# Mutating a nanobody against ribonuclease P protein component 2

The target is ribonuclease P protein component 2 from Candidatus Micrarchaeota.

Target sequence: MIPTMREKRRYIHFKLECNRRLSETEAKDELYNAILSFLGELGFSKANPRLVEFNDNSGILMCCNPEVQRVKAALALVDKIKGENGCIRVLKVSGMIGKLQ

Starting nanobody (both chains are numbered sequentially): QVQLVESGGGLVQAGGSLRLSCAASGSIASFNVMGWYRQAPGKQRELVAAISTEGDINYADSVKGRFTISRDNAKNTVYLQMNSLKPGDTAVYYCNLIQIYDDTITRYWGQGTQVTVSS

The predicted pose of the binder on its target:
Amino acid sequence: MIPTMREKRRYIHFKLECNRRLSETEAKDELYNAILSFLGELGFSKANPRLVEFNDNSGILMCCNPEVQRVKAALALVDKIKGENGCIRVLKVSGMIGKLQ
Amino acid sequence: QVQLVESGGGLVQAGGSLRLSCAASGSIASFNVMGWYRQAPGKQRELVAAISTEGDINYADSVKGRFTISRDNAKNTVYLQMNSLKPGDTAVYYCNLIQIYDDTITRYWGQGTQVTVSS
Repeated sequence: MIPTMREKRRYIHFKLECNRRLSETEAKDELYNAILSFLGELGFSKANPRLVEFNDNSGILMCCNPEVQRVKAALALVDKIKGENGCIRVLKVSGMIGKLQ
Repeated sequence: QVQLVESGGGLVQAGGSLRLSCAASGSIASFNVMGWYRQAPGKQRELVAAISTEGDINYADSVKGRFTISRDNAKNTVYLQMNSLKPGDTAVYYCNLIQIYDDTITRYWGQGTQVTVSS
């Protein structure tokens, strides 16, 4: 059983580094597929990732706090975005949602 | 600074097997993710297999059922067992170790080992 820390959420601020500008739907697909592929269905459910903000290949991905390291690992493994070289750069992790300044 | 040395590559006939090793100069227990990537001539590098300290494992669809990733913390080594090799598996294989600490992600890459599968 994950400790009571599960009620805390984490907000991963990220940037897609690639030659293409993605739509929010495309970015969601890339992020969710990366997490699902590495963590599997159970891990995905535990992490409960949600794309909460996305603009100009930058955004905020929310997930359950206990799973943040596993989500960051899944993102760090990405080496292709839409079939071309790219990566997902994690910029900051915070305990509160904030707008990118 | 962690150094990575890949070994186990070489020339093998289709249907054969190879076992790649990635020996780290330091403890791998602190690494969150260990993986193998490959790059064929004229192609982009692709993830082949990855394993985390949490027990998560991912394989590329093209190698599922044929390749197995594993780790031996006592020997500071990550392995890739490659069975039923096909000419399409020909590539340079790179070991990658990733350490995640708070806001820092550090990646270590090996120099690569050539795998050539002849028909």

All structures and binding outcomes here are computed predictions, not measurements.

## 1. What does p.Ser52Asn/p.Arg107His do?

Result: The variant is far more likely to bind, by the model, and becomes the parent. The starting nanobody has no reliable placement on the target. Now Asn52 in its CDR2 loop rests against target Phe38, and His107 in CDR3 against target Ala76. Either mutation, or both, could be responsible.

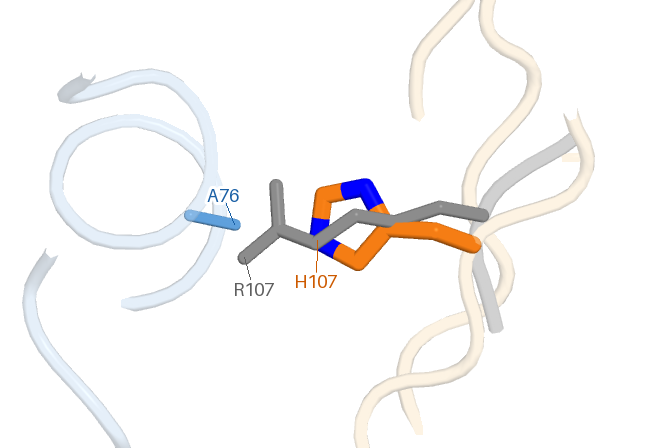
Close-up of p.Arg107His beside target Ala76, with the old side chain gray, the new one orange and target residues blue. Here and below, any dashes link polar atoms that lie close in one sampled model; the description keeps to bonds found in a majority of the models.

## 2. How does p.Asn52Val/p.Asp102Met fare?

Result: Predicted binding is sharply reduced. In the parent, Asn52 touches target Phe38, and Asp102 in CDR3 makes a backbone hydrogen bond with target Lys72. With hydrophobic residues at both positions, the model no longer settles on a binding mode.

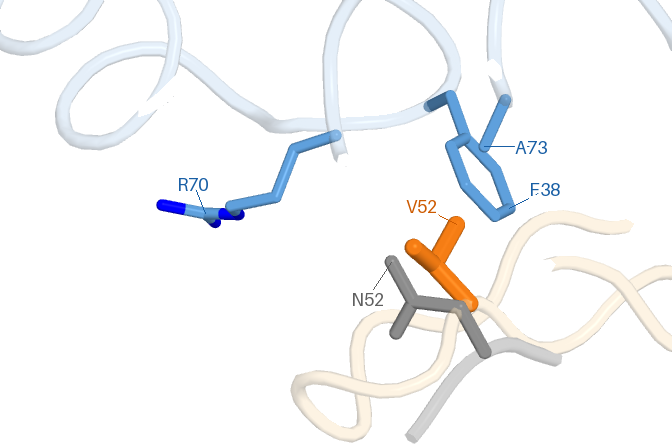
The p.Asn52Val variant laid onto the parent's pose, with target Phe38, Arg70 and Ala73.

## 3. What about p.Asn52Gln/p.Asp102Val?

Result: This pair is predicted to be severely damaging. Again no dependable pose emerges to replace the parent's contacts with target Phe38 and Lys72. Glutamine keeps asparagine's amide on a longer arm, so an amide at 52 is apparently not enough, at least alongside Val102.

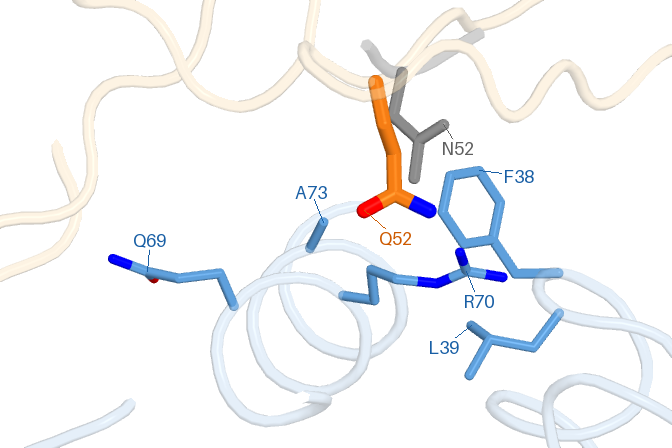
Close-up of p.Asn52Gln with target Phe38, Leu39, Gln69, Arg70 and Ala73.

## 4. What changes with p.Asn58Lys?

Result: The modelled interface improves, and Lys58 is carried forward. Asn58 in CDR2 lies against target Ser37 and Phe38, whereas lysine retains only Phe38. Its long hydrocarbon stem may suit the aromatic ring, though the contacts alone do not account for the gain.

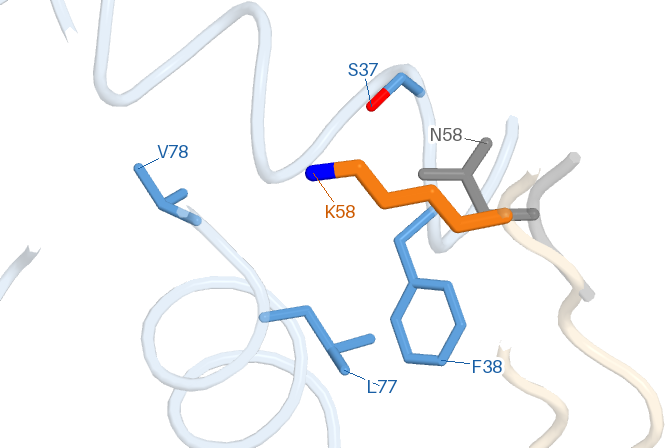
Close-up of p.Asn58Lys with target Ser37, Phe38, Leu77 and Val78.

## 5. Does p.Ile105Val make a difference?

Result: Predicted binding is essentially unchanged, so the parent stays. Ile105 in CDR3 covers target Ala76 and Val90. Valine, one carbon smaller, reaches only Val90, which suggests that this hydrophobic position can spare its Ala76 contact.

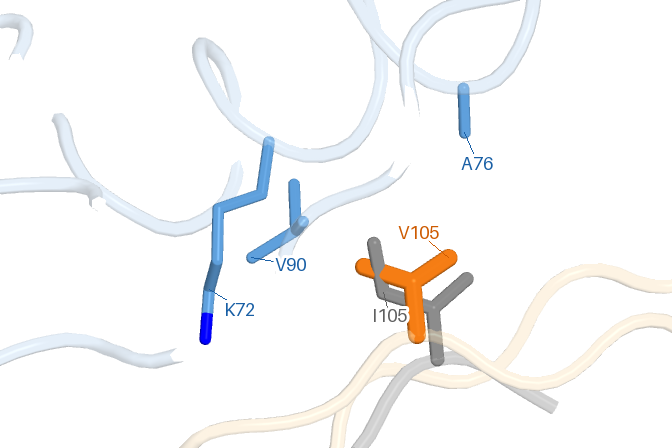
Close-up of p.Ile105Val with target Lys72, Ala76 and Val90.

## 6. What is the effect of p.Glu54Asp/p.Thr104Gly?

Result: The pair is predicted to be tolerated, but is not adopted. In CDR2, the shorter Asp54 keeps glutamate's salt bridge to target Arg70 while losing the packing against it. In CDR3, Thr104 has no consistent contact and Gly104 only grazes target Lys72. Nanobody Asp56 picks up target Leu39 as Asp102 loses its backbone hydrogen bond to Lys72, changes that may offset each other.

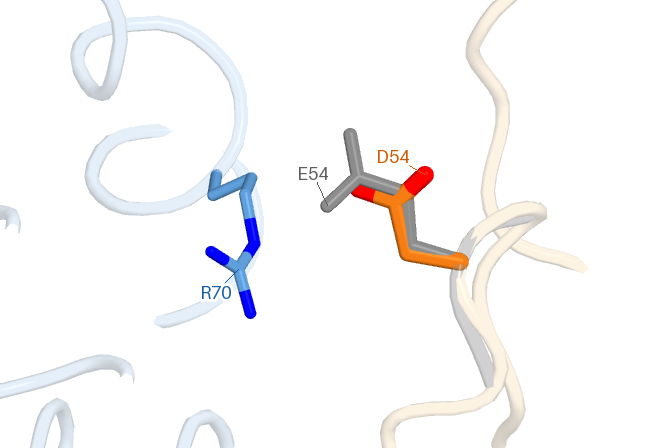
Close-up of p.Glu54Asp with target Arg70.

## 7. Where does p.Asn52Gln/p.Asp103Glu lead?

Result: Predicted affinity is much lower. Gln52 reaches beyond target Phe38 to Arg70 and Ala73. In CDR3, Glu103 settles against target Leu91 and Lys92, where aspartate only brushes Lys72, Lys92 and Val93. Other contacts appear too, including nanobody hydrogen bonds to target Ser37 and Lys80.

However, Phe31 in CDR1 loses its packing on target Gln69, Arg70 and Ala73. The longer Gln52 may be displacing it, although Glu103 could also contribute.

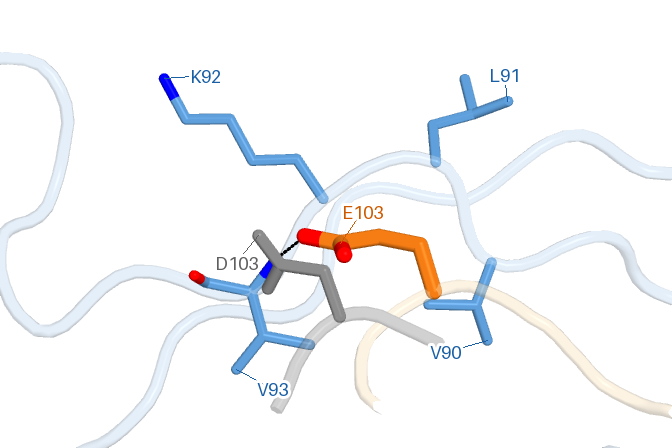
Close-up of p.Asp103Glu with target Val90, Leu91, Lys92 and Val93.

## 8. How does the model rate p.Gln99Asn/p.Tyr101Gly?

Result: Predicted binding is improved, and both CDR3 mutations enter the parent. Neither Gln99 nor Asn99 makes a lasting target contact, and nor does Tyr101. Gly101, however, forms a backbone hydrogen bond with target Lys72, while Val33 in CDR1 gains target Ala73. Glycine's flexibility may let the loop approach the helix more closely, but its share cannot be separated from that of Asn99.

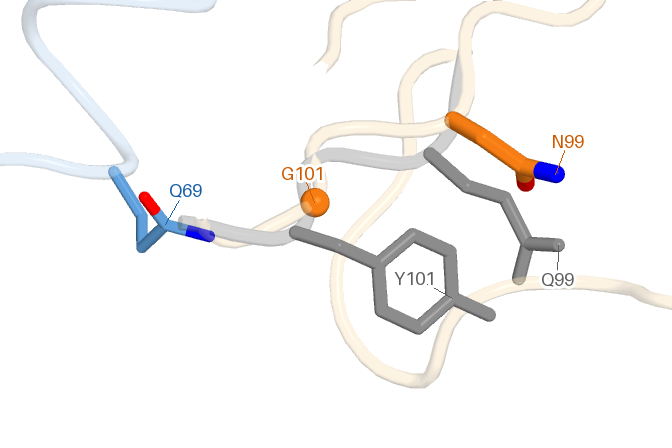
Close-up of p.Gln99Asn/p.Tyr101Gly with target Gln69.

## 9. What happens with p.Asp56Leu?

Result: The modelled interface deteriorates. Asp56 in CDR2 sits against target Phe38 and forms a salt bridge with Arg70. Leucine keeps Phe38 and adds Leu39 but cannot pair with a charge, and nanobody Glu54 also stops packing on Arg70. The extra hydrophobic contact seems a poor trade for this hold on the arginine.

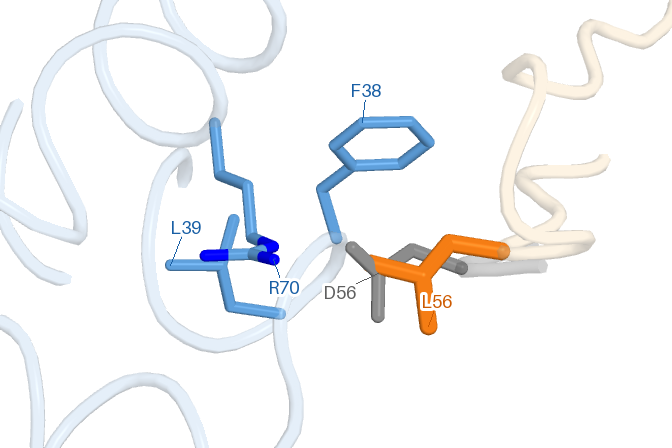
Close-up of p.Asp56Leu with target Phe38, Leu39 and Arg70.

## 10. How does p.Asp102Asn compare?

Result: Predicted affinity is about level, and Asp102 stays. Its backbone hydrogen bond with target Lys72 gives way to a faint contact from asparagine. Neither that bond nor the negative charge appears essential in this parent.

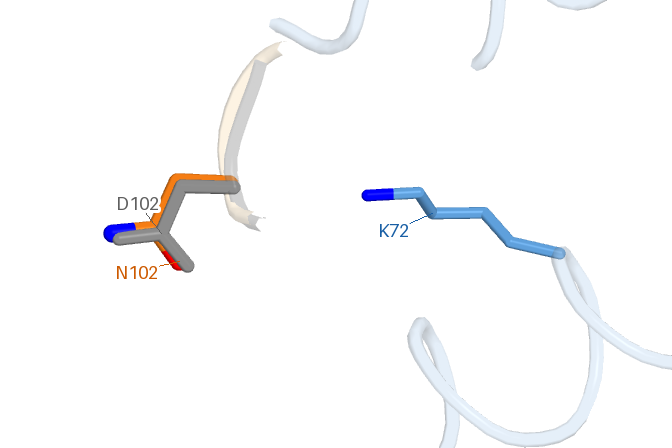
Close-up of p.Asp102Asn with target Lys72.

## 11. What follows from p.Phe31Asn?

Result: By the model, this variant is less likely to bind. Phe31 lies across target Gln69 and Arg70. Asparagine still touches Gln69 and hydrogen-bonds to its side chain and backbone, but leaves Arg70. Nanobody Glu54 loses its Arg70 salt bridge, and Ile100 trades its packing and backbone hydrogen bond with Gln69 for contact with target Ala76. The ring probably supports neighbouring interactions in a way that a small amide cannot.

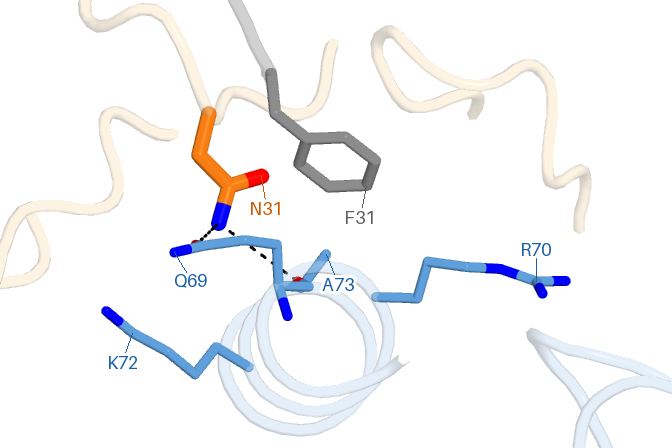
Close-up of p.Phe31Asn with target Gln69, Arg70, Lys72 and Ala73.

## 12. What does p.Glu54Asp/p.Asp102Gly do?

Result: Predicted binding holds steady, and the parent is retained. This time Asp54 only skims target Arg70, without glutamate's salt bridge, while nanobody Lys58 gains a hydrogen bond to target Ser37. Gly102 preserves the backbone bond with target Lys72, which needs no side chain. That tolerance makes position 52 the likelier problem in variants 2 and 3, though bulky hydrophobic residues at 102 could also hurt.

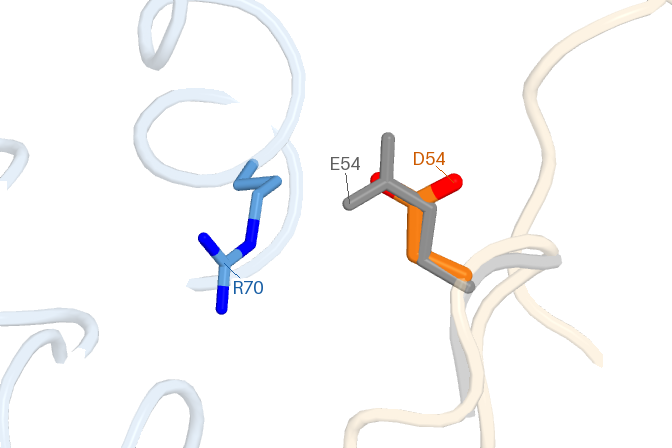
Close-up of p.Glu54Asp with target Arg70.

## 13. How does p.Ile57Leu/p.His107Tyr fare?

Result: The modelled interface is neither better nor worse, so neither mutation is kept. Position 57 in CDR2 only brushes target Ser37 and Phe38 with either side chain. His107 makes just slight contact with target Ala76 in this parent, whereas tyrosine packs against it and hydrogen-bonds to its backbone. The contacts do not explain why this brings no gain.

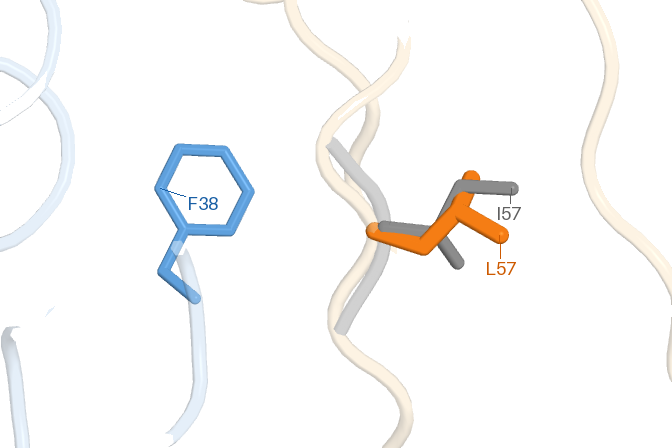
Close-up of p.Ile57Leu with target Phe38.

## 14. What about p.Gly101Ile/p.Ile105Leu?

Result: Predicted affinity is lower. Ile101 loses glycine's backbone hydrogen bond with target Lys72 and, like the earlier tyrosine, finds no stable contact. Leu105 keeps target Ala76 and Val90 but drops the Lys72 contact that Ile105 has in this parent. Nanobody Ile98 leaves Ala76, while Asp103 gains a hydrogen bond to the backbone of target Val93. Bulk at 101 plausibly disturbs the loop's fit, though Leu105 may share the cost.

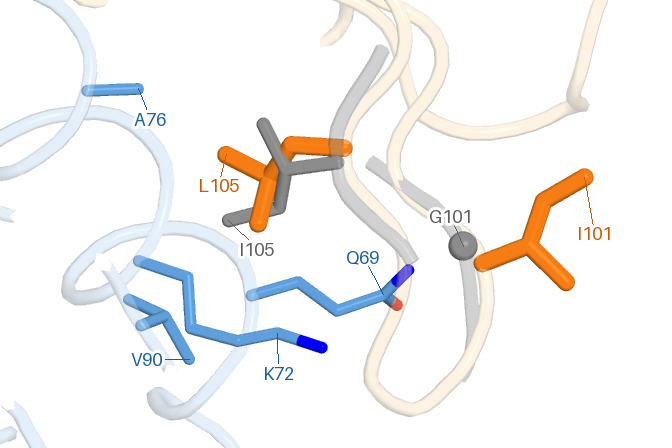
Close-up of p.Gly101Ile/p.Ile105Leu with target Gln69, Lys72, Ala76 and Val90.

## 15. What is the effect of p.Ile51Ser/p.Asp56Glu?

Result: These CDR2 mutations are predicted to be damaging. Glu56 keeps aspartate's contact with target Phe38 and its salt bridge to Arg70, and adds Leu39. Ser51 loses only isoleucine's glancing contact with Phe38. So little is lost at the interface that the cause may lie elsewhere: position 51 usually packs into the nanobody's core, where serine would give less support. The longer Glu56 could also fit less well.

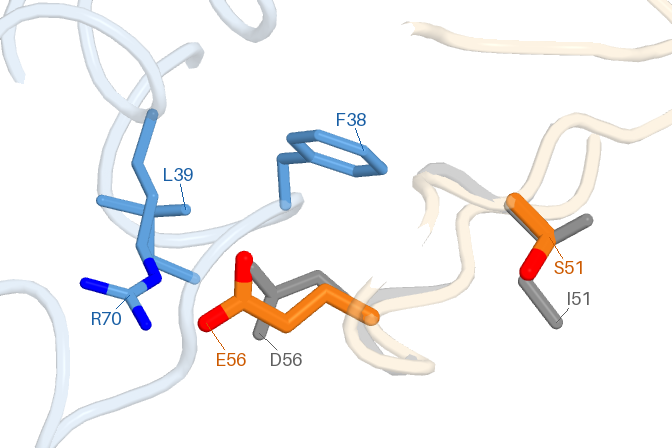
Close-up of p.Ile51Ser/p.Asp56Glu with target Phe38, Leu39 and Arg70.

## 16. What changes with p.Glu54Arg/p.Ile57Trp?

Result: The model finds this variant about as likely to bind, and the parent stands. Arg54 still packs on target Arg70, but replaces the salt bridge with a like-charge encounter. In apparent compensation, it forms a salt bridge with target Glu67 and a hydrogen bond to the backbone of Pro66. Nanobody Lys58 also bonds to target Ser37. Trp57, despite its size, remains as marginal to target Ser37 and Phe38 as isoleucine.

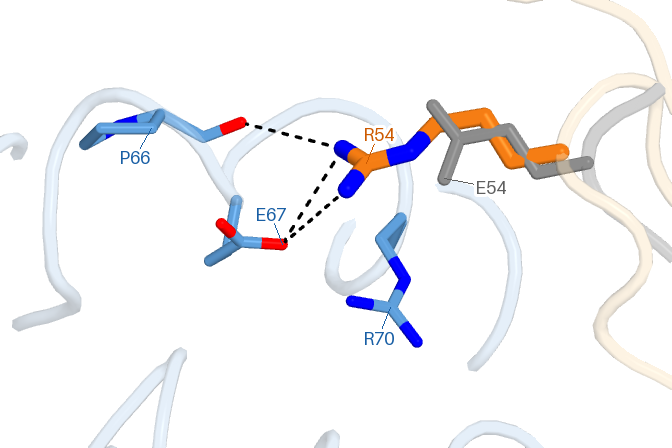
Close-up of p.Glu54Arg with target Pro66, Glu67 and Arg70.

## 17. Where does p.Ile100Arg lead?

Result: Predicted binding is greatly reduced. Ile100 in CDR3 nestles against target Gln69, Lys72 and Ala73, with a backbone hydrogen bond to Gln69. Arginine still touches and hydrogen-bonds to Gln69, but loses the other packing and brings a positive charge close to Lys72. Nanobody Val33 also comes away from target Ala73 and Leu77. Repulsion and the loss of a snug hydrophobic fit probably both contribute.

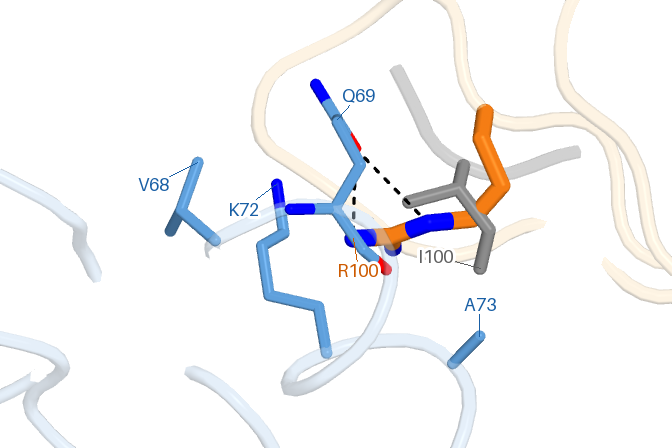
Close-up of p.Ile100Arg with target Val68, Gln69, Lys72 and Ala73.

## What does this target want from a binder?

The best design is variant 8, carrying p.Ser52Asn/p.Asn58Lys/p.Gln99Asn/p.Tyr101Gly/p.Arg107His. It has a confidently modelled interface and is predicted to be far more likely to bind than the starting nanobody.

Final sequence: QVQLVESGGGLVQAGGSLRLSCAASGSIASFNVMGWYRQAPGKQRELVAAINTEGDIKYADSVKGRFTISRDNAKNTVYLQMNSLKPGDTAVYYCNLINIGDDTITHYWGQGTQVTVSS

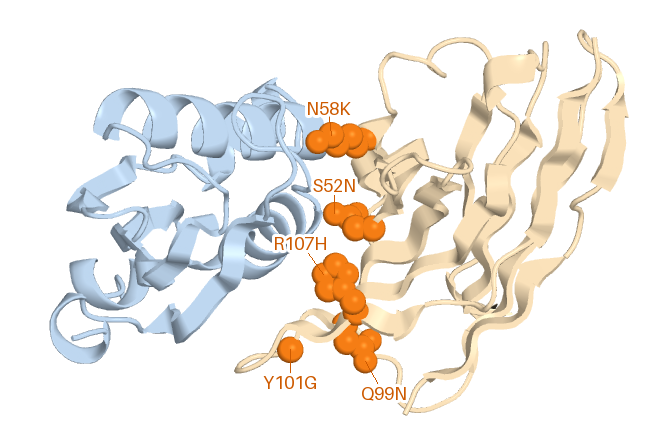
The final complex, with the target pale blue, the nanobody pale orange and side chains that differ from the start as orange spheres.

The predictions favor hydrophobic cover for the target's helical surface from Gln69 to Leu77. The best-supported choices on the nanobody are aromatic Phe31, over Gln69 and Arg70, and uncharged Ile100, against Gln69, Lys72 and Ala73. Position 105 takes isoleucine or valine against target Val90, and flexible Gly101 appears to suit backbone bonding with Lys72. Nanobody Val33, Ala50 and Ile98 add packing, and framework Gln44 and Leu47 meet target Asn85 and Asp79, though none of these was varied.

Around target Phe38 and Arg70, the predictions favor compact Asn52, long-chained Lys58 and acidic Asp56. Positions 54 and 57 are more permissive, and 102 accepts asparagine or glycine.

The model argues against a positive charge at 100, a small polar residue at 31 and leucine at 56. Replacing Asn52, enlarging Gly101 and swapping Ile51 for serine also look risky, although each was tested only alongside another mutation. Throughout, new contacts are a poor guide to predicted binding when they come at the expense of established packing.